# Mutating a nanobody against a DUF5615 protein

The target was a DUF5615 domain-containing protein, named for a domain of unknown function. The site combined a helical face, a neighbouring stretch of strand and the loops around them, and the binder was a nanobody. All structures and binding effects here are model predictions, not experimental findings.

Target sequence: MKFLVDMPLSPKTAKFLLSLGYDAIHLFEVSQITATDSEIIEMGKKQNRIILTMDLDFGTILAHTGASIPGVIIFRIRYATVDRVNFYLKKLLGTFTEGKIKNSVIVIEETRIRHRPLPIKSE

Starting nanobody: QVQLVESGGGLVQAGGSLRLSCAASRSISSDAIMGWYRQAPGKQRELVADIDGDGDTYYADSVKGRFTIARDNAKNTAYLQMNSLKPEDTAVYYCNALSFERLGDGLWGQGTQVTVSS

Folding the sequences together gives this model.
């Protein structure tokens, strides 16, 4: 699996994914610190990367476009330290298949996991 | 249906210790995260500690070095050892189990009161 780590998340999370054997980049590393959510989604699609973010708007954009990719993992935990994000991320990657992740929007909350297959159907 | 039942709460003097237990009524997946949350009156519920089936742990900064979480998978039970208790630890303590195999809300116990007197 390949990942694209959004600016609200630390470059240390991308390094963590590398240490687990995944390909991961952070937006800072590619000089995309001002990229819009739509631009980040297009990068993930073109590079076949799952997006890691804290921004729920990624789900809304994917619903409006009807896209089947990229997969998005959205962290909605109150104290989203690097260690905390990496803890949940490791558990998700050890439990979900690549197919379940790459074609879905997954929202991780401290006490709830939401999974929505792409494309998201309105209503 | 899996139910979580907390026990071991009570009244204790500052500097004392308590051990909380959270027993699940059925086997919980090894990929599940079991955790303790607490809520003081008028405050939001906060994470205290959690542990996965492999024994990896996470602690809130406010309890590091004082509290220890443990899990006995054979008994479907998580434990919270609370040492060097302070009046600020007074809260209702809730057990939670979050499974990545089962989407949606995690499981909650009904809570157990911990009161630390000065």
């Amino acid at each position: 699996m390949k990942f694209l780590v959004d600016m609200p998340l630390s470059p240390k999370t991308a390094k963590f994914l590398l240490s687990l054997g995944y390909d991961a980049i952070h937006l800072f590393e590619v000089s995309q610190i001002t990229a819009t959510d739509s631009e980040i989604i297009e990068m993930g699609k073109k590079q076949n990367r799952i997006i890691l973010t804290m921004d729920l708007d990624f789900g809304t954009i994917l619903a409006h476009t009807g896209a089947s990719i990229p997969g998005v993992i959205i962290f909605r935990i109150r104290y989203a330290t690097v260690d905390r994000v990496n803890f949940y991320l490791k558990k998700l990657l050890g439990t979900f298949t690549e197919g379940k992740i790459k074609n879905s929007v997954i929202v991780i909350e401290e006490t709830r996991i939401r999974h929505r297959p792409l494309p998201i159907k309105s209503e | 249906q899996v139910q979580l039942v907390e026990s071991g709460g009570g009244l204790v003097q500052a500097g004392g210790s308590l051990r909380l237990s959270c027993a699940a009524s059925r086997s919980i997946s090894s990929d599940a995260i079991m955790g303790w949350y607490r809520q003081a009156p008028g405050k939001q519920r906060e994470l205290v500690a959690d542990i996965d089936g492999d024994g990896d742990t996470y602690y809130a900064d406010s309890v590091k070095g004082r509290f220890t979480i443990a899990r006995d998978n054979a008994k479907n039970t998580a434990y919270l050892q609370m040492n060097s208790l302070k009046p600020e630890d007074t809260a209702v303590y809730y057990c939670n189990a979050l499974s990545f195999e089962r989407l949606g809300d995690g499981l909650w116990g009904q809570g157990t009161q911990v009161t630390v007197s000065s």

Residues are numbered sequentially along each chain, not by an antibody scheme.

In the starting model, the nanobody's CDR1 and CDR2 loops faced the helical side. Binder I33 rested on target F87 and Y88, D50 formed a salt bridge with target R84, and D52 and D54 paired with target K91. In CDR3, F100 sat among target Y88, K91, L92, T95 and I113, while G104 and G106 made backbone hydrogen bonds to target I113 and T111.

A script chose the mutations. Each mutant was built on, and compared with, the best design so far, called the incumbent.

## 1. I33F + L103E

For the binder in complex with the target, I33F + L103E was predicted to be an affinity-reducing change. In CDR1, I33 had lain against target F87 and Y88, and in CDR3, L103 had covered target F96, I113 and H115. The mutant could not be placed reliably, so there were no new contacts to read. A bulkier ring may have crowded the first patch, or a charge may have suited the largely nonpolar second one poorly, but the two effects could not be separated.

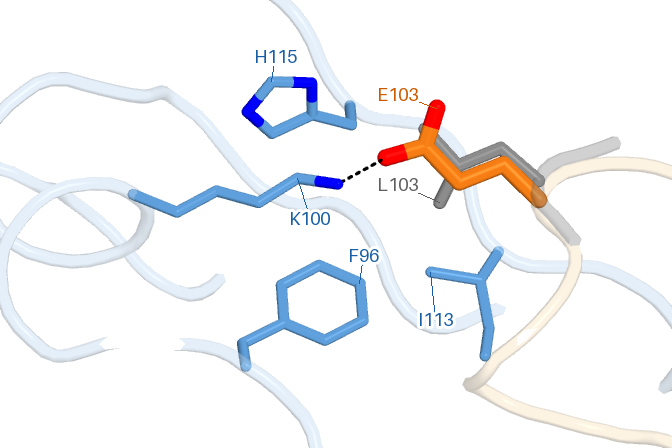
Binder L103E beside target F96, K100, I113 and H115, with the old side chain in gray, the new one in orange and target residues in blue. Each close-up shows one of several predicted models, with close polar atoms joined by dashes; some don't hold up in repeat predictions, and the text doesn't count them.

## 2. N96T + G104W

Against the incumbent, N96T + G104W lost on predicted affinity. Both positions were in CDR3, where N96 had touched target T111 and G104 had hydrogen-bonded to the backbone of target I113. Again, no trustworthy binding geometry emerged. Replacing the smallest residue with the largest was the more drastic mutation, though this pair could not assign blame.

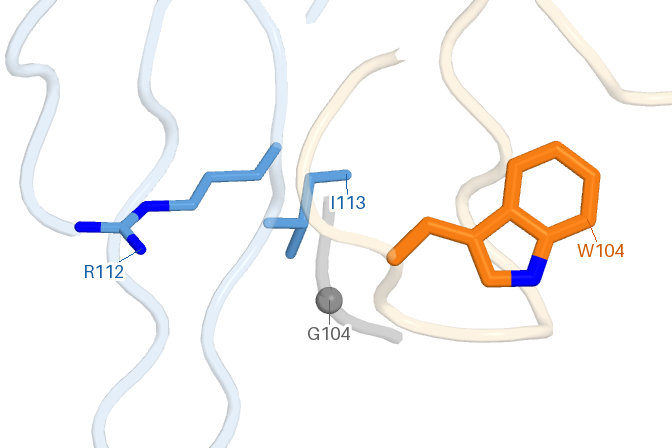
Binder G104W near target R112 and I113.

## 3. G104R

Predicted binding strength for G104R seemed lower than for the incumbent. This time position 104 changed alone, and that was enough to leave the complex uncertain. Glycine can approach another backbone closely and adopt angles that other residues resist, which its bond to target I113 may have required.

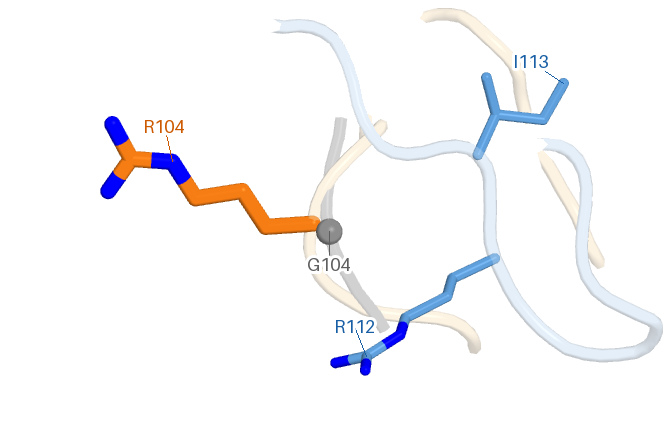
Binder G104R with target R112 and I113.

## 4. D31L

Introduced into the incumbent, D31L produced no net change in predicted binding. This CDR1 aspartate had only grazed target K91, and the leucine settled against target T95 instead. The new contact brought no clear benefit, perhaps because it lay at the rim of the interface. The starting design remained the incumbent.

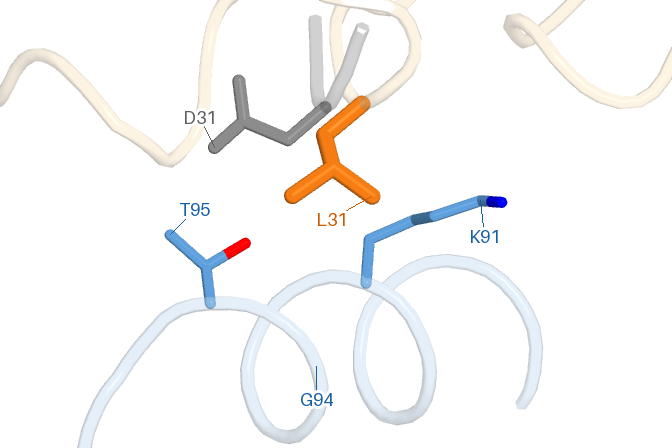
Binder D31L next to target K91, G94 and T95.

## 5. G106A

In the modelled complex, G106A was an affinity-enhancing change. The CDR3 alanine kept glycine's backbone hydrogen bond to target T111 and added packing against that residue. A methyl group may have filled a small space while steadying the loop.

The surroundings shifted too. Binder Y37, N96 and L98 stopped packing against T111, Y37 gained a hydrogen bond to target R84, and S30 gained a backbone hydrogen bond to target K91. G106A was carried forward.

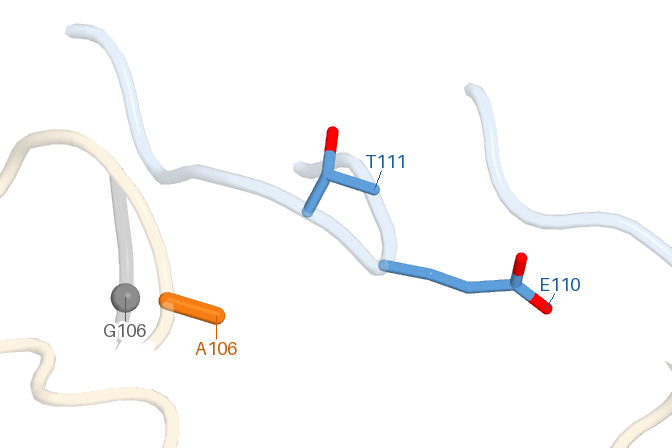
Binder G106A beside target E110 and T111.

## 6. Y58L

Against the incumbent, Y58L won on predicted affinity. The CDR2 tyrosine had hydrogen-bonded to target T81 and leaned on target D83 and R84. Leucine gave up the hydrogen bond, held the other contacts and reached target F87.

The gain came even though binder D50 lost its salt bridge with R84. A smaller aliphatic side chain may simply have fitted better between the F87 ring and the hydrocarbon stem of R84. Y58L joined the incumbent.

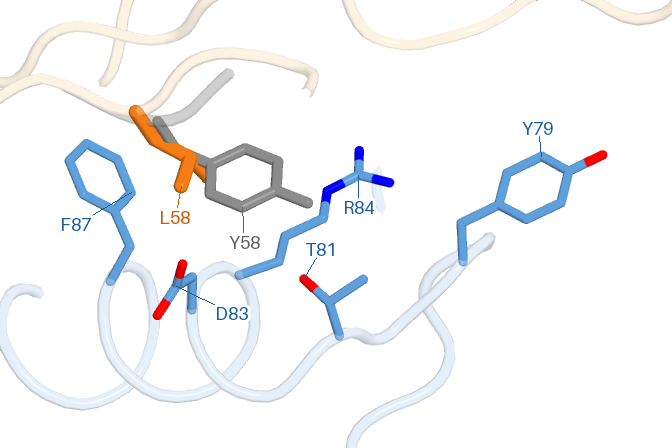
Binder Y58L among target Y79, T81, D83, R84 and F87.

## 7. L103V + D105P

Binding for L103V + D105P was computed to be stronger than for the incumbent. The contacts did not explain why. In CDR3, valine covered target F96, I113 and H115 as leucine had. D105, which began in a salt bridge with target R112, by now only brushed T111 and R112, and proline did the same.

Both new residues restrict backbone motion, so they may have helped hold the loop in its bound shape. Neither could be credited alone, and both were kept.

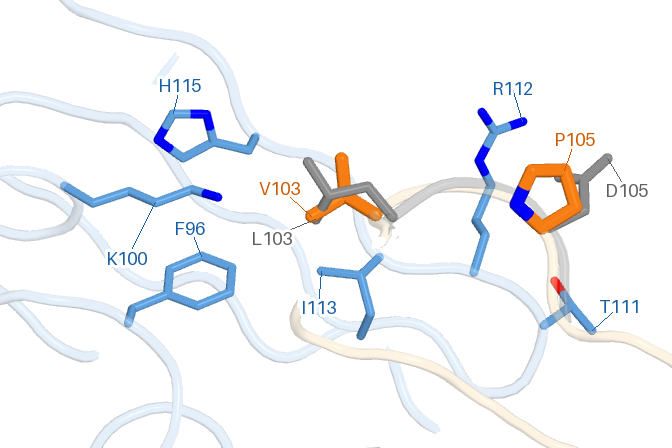
Binder L103V + D105P with target F96, K100, T111, R112, I113 and H115.

## 8. L98Q

Introduced into the incumbent, L98Q produced a large loss in predicted binding. The CDR3 leucine had rested on target R112 and I113. Glutamine still touched both and even added a hydrogen bond to the R112 backbone, while binder S30 lost its bond to target K91. An amide must shed water to enter a nonpolar environment, and the new hydrogen bond probably did not repay that cost.

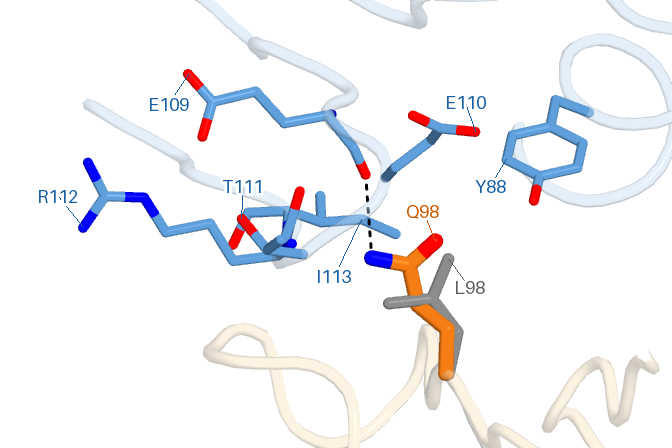
Binder L98Q near target Y88, E109, E110, T111, R112 and I113.

## 9. G53L + T57E

For the bound nanobody, G53L + T57E was predicted to be an affinity-reducing change. Both CDR2 positions had been marginal, with G53 skimming target K91 and T57 skimming target F87. The leucine found no lasting partner, and the glutamate stayed just as peripheral as threonine.

Nearby, binder D50 gained a hydrogen bond to target Y88, but S30 lost its bond to K91 and D52 stopped packing against it. One or both mutations may have distorted the loop.

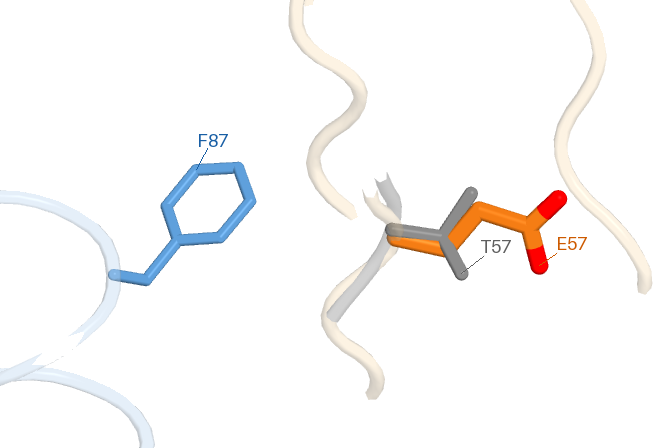
Binder T57E beside target F87.

## 10. G104Q

Against the incumbent, G104Q lost heavily on predicted affinity. The backbone hydrogen bond to target I113 disappeared, and glutamine made only glancing contact with target T111, R112 and I113. Next door, binder V103 came away from target I113 and H115. As with G104R, adding a side chain seemed to disrupt the way CDR3 lay along the strand.

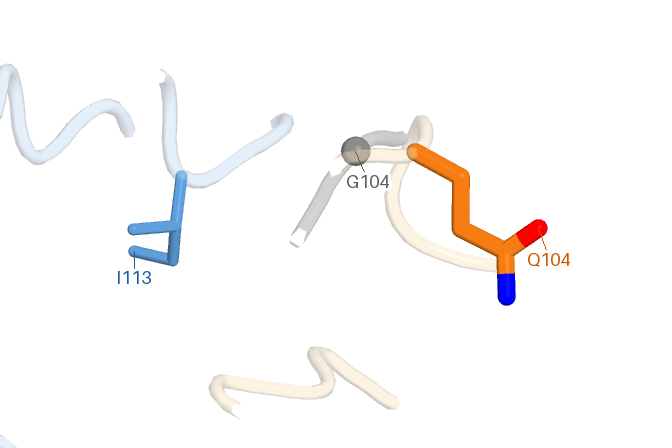
Binder G104Q with target I113.

## 11. V103M

Predicted binding strength for V103M seemed level with the incumbent. Methionine occupied the same patch of target F96, I113 and H115. Elsewhere, binder D50 gained a hydrogen bond to target Y88, and D31 lost contact with target T95. Leucine, valine and methionine had now all reached the same partners from position 103, suggesting room for several hydrophobic shapes. Valine stayed.

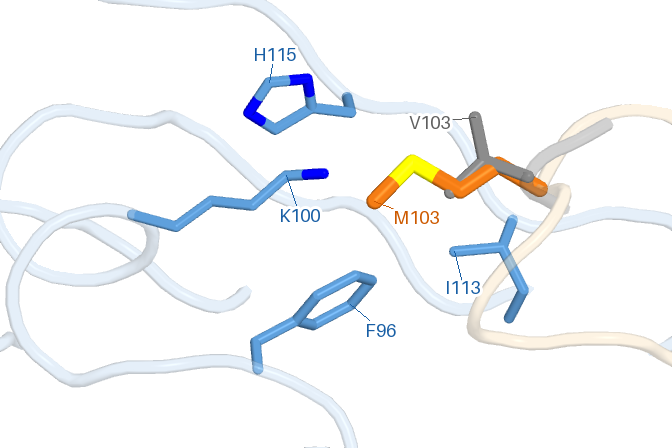
Binder V103M against target F96, K100, I113 and H115.

## 12. L58V

Introduced into the incumbent, L58V produced a gain in predicted binding. Valine let go of target D83 but stayed on R84 and F87. Around it, binder D50 recovered its salt bridge with R84, framework L47 met target Y79, and D52 met F87, although D31 lost a backbone hydrogen bond to target K91.

Shortening this side chain again may have let its neighbours settle closer to the target. The mutant became the incumbent.

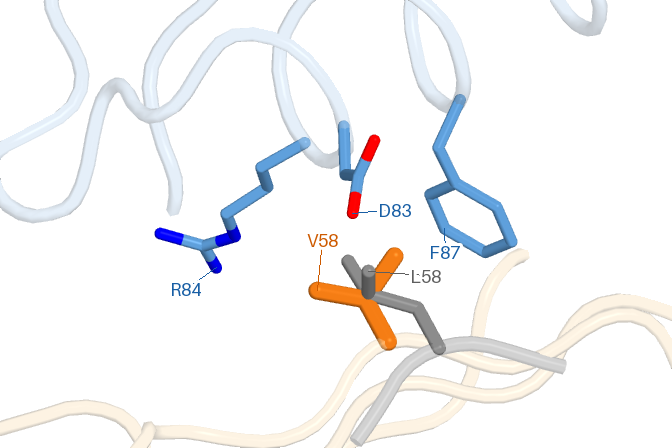
Binder L58V beside target D83, R84 and F87.

## 13. L98Q

In the modelled complex, L98Q on this newer background was an affinity-reducing change. Leucine now touched target Y88 as well as R112 and I113, whereas glutamine kept only R112 and I113. Other CDR3 contacts went too: N96 with the backbone of target E110, E101 with target T95, and V103 with target R114. The drop was less severe than before, but again suggested a preference for a nonpolar side chain.

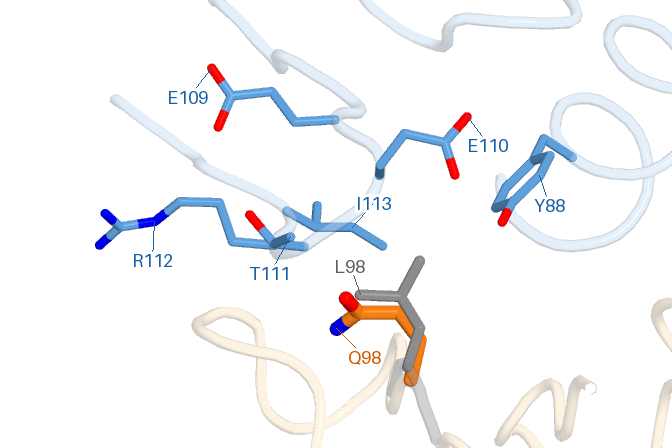
Binder L98Q among target Y88, E109, E110, T111, R112 and I113.

## 14. D50S

Against the incumbent, D50S lost on predicted affinity by a wide margin. Serine preserved this CDR2 position's contact with target F87 but could not form the salt bridge with target R84. Framework contacts also fell away: Y37's hydrogen bond to R84, L47's packing on target Y79 and D61's backbone bond to Y79. Binder D31 regained its bond to target K91.

Y58L had improved without the salt bridge, so the size of this loss may reflect the wider network that the aspartate now supported.

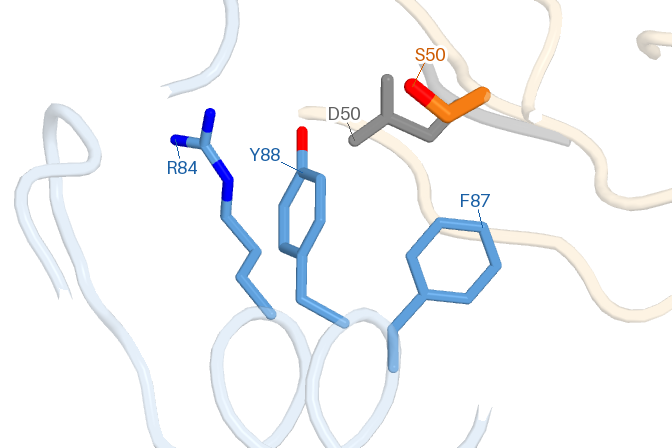
Binder D50S near target R84, F87 and Y88.

## 15. V58Q

Binding for V58Q was computed to be much weaker than for the incumbent. Glutamine touched target R84 and F87 just as valine had. However, binder Y37 lost its hydrogen bond to R84 and L47 left both Y79 and R84 on the target, while D50 gained a hydrogen bond to target Y88. Taken with tyrosine and leucine, the result suggested that position 58 was best filled by something both compact and nonpolar.

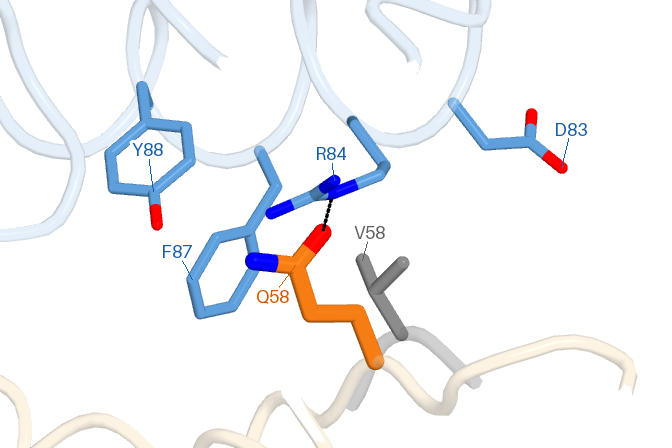
Binder V58Q with target D83, R84, F87 and Y88.

## 16. G104F

Introduced into the incumbent, G104F produced a steep loss in predicted binding. Like glutamine, phenylalanine forfeited the backbone bond to target I113 and scarcely met target T111, R112 and I113. Binder D61 and N96 lost hydrogen bonds to target Y79 and E110, respectively, and E101 left target T95. Charged, polar and aromatic replacements had all fared worse here, pointing to a need for glycine's small size or flexibility.

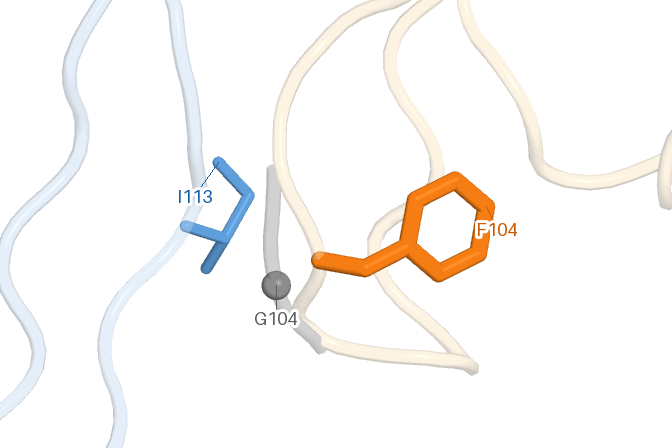
Binder G104F beside target I113.

## What this target wants

The best design carried Y58V + L103V + D105P + G106A. It was predicted to bind far better than the starting nanobody, with a confidently modelled interface.

Final nanobody: QVQLVESGGGLVQAGGSLRLSCAASRSISSDAIMGWYRQAPGKQRELVADIDGDGDTVYADSVKGRFTIARDNAKNTAYLQMNSLKPEDTAVYYCNALSFERVGPALWGQGTQVTVSS

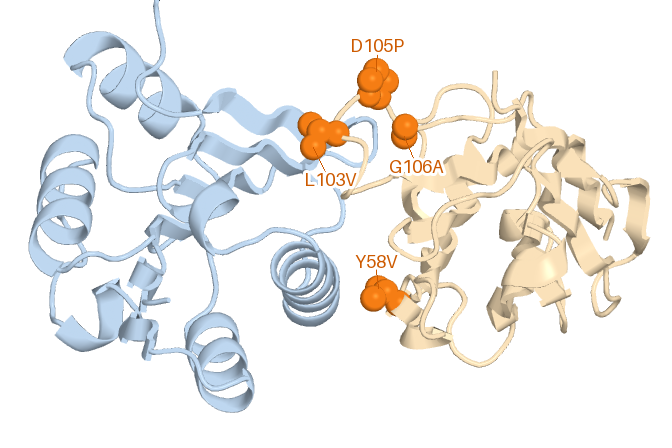
The whole final complex, with the target in pale blue, the binder in pale orange and side chains that differ from the start as orange spheres.

On the helical face, the predictions favored a compact hydrophobic residue at binder position 58, against target R84 and F87, with valine the best of those tried. They also favored aspartate at 50 to pair with R84, alongside framework Y37 and L47. Binder I33 and F100 covered the target's aromatic and aliphatic surface from start to finish, though neither was tested alone.

Along the strand, the predictions favored leucine at binder position 98 and a hydrophobic residue such as valine or methionine at 103, over target F96, I113 and H115. Glycine at 104 preserved the backbone bond to target I113, and alanine at 106 both bonded to and packed against target T111. Proline at 105 was favorable in combination with V103.

The changes to avoid, according to the predictions, were large side chains at 104, glutamine at 58 or 98, and removal of the charge at 50. Extra contacts alone, as with D31L and the first L98Q, were not enough to raise predicted affinity.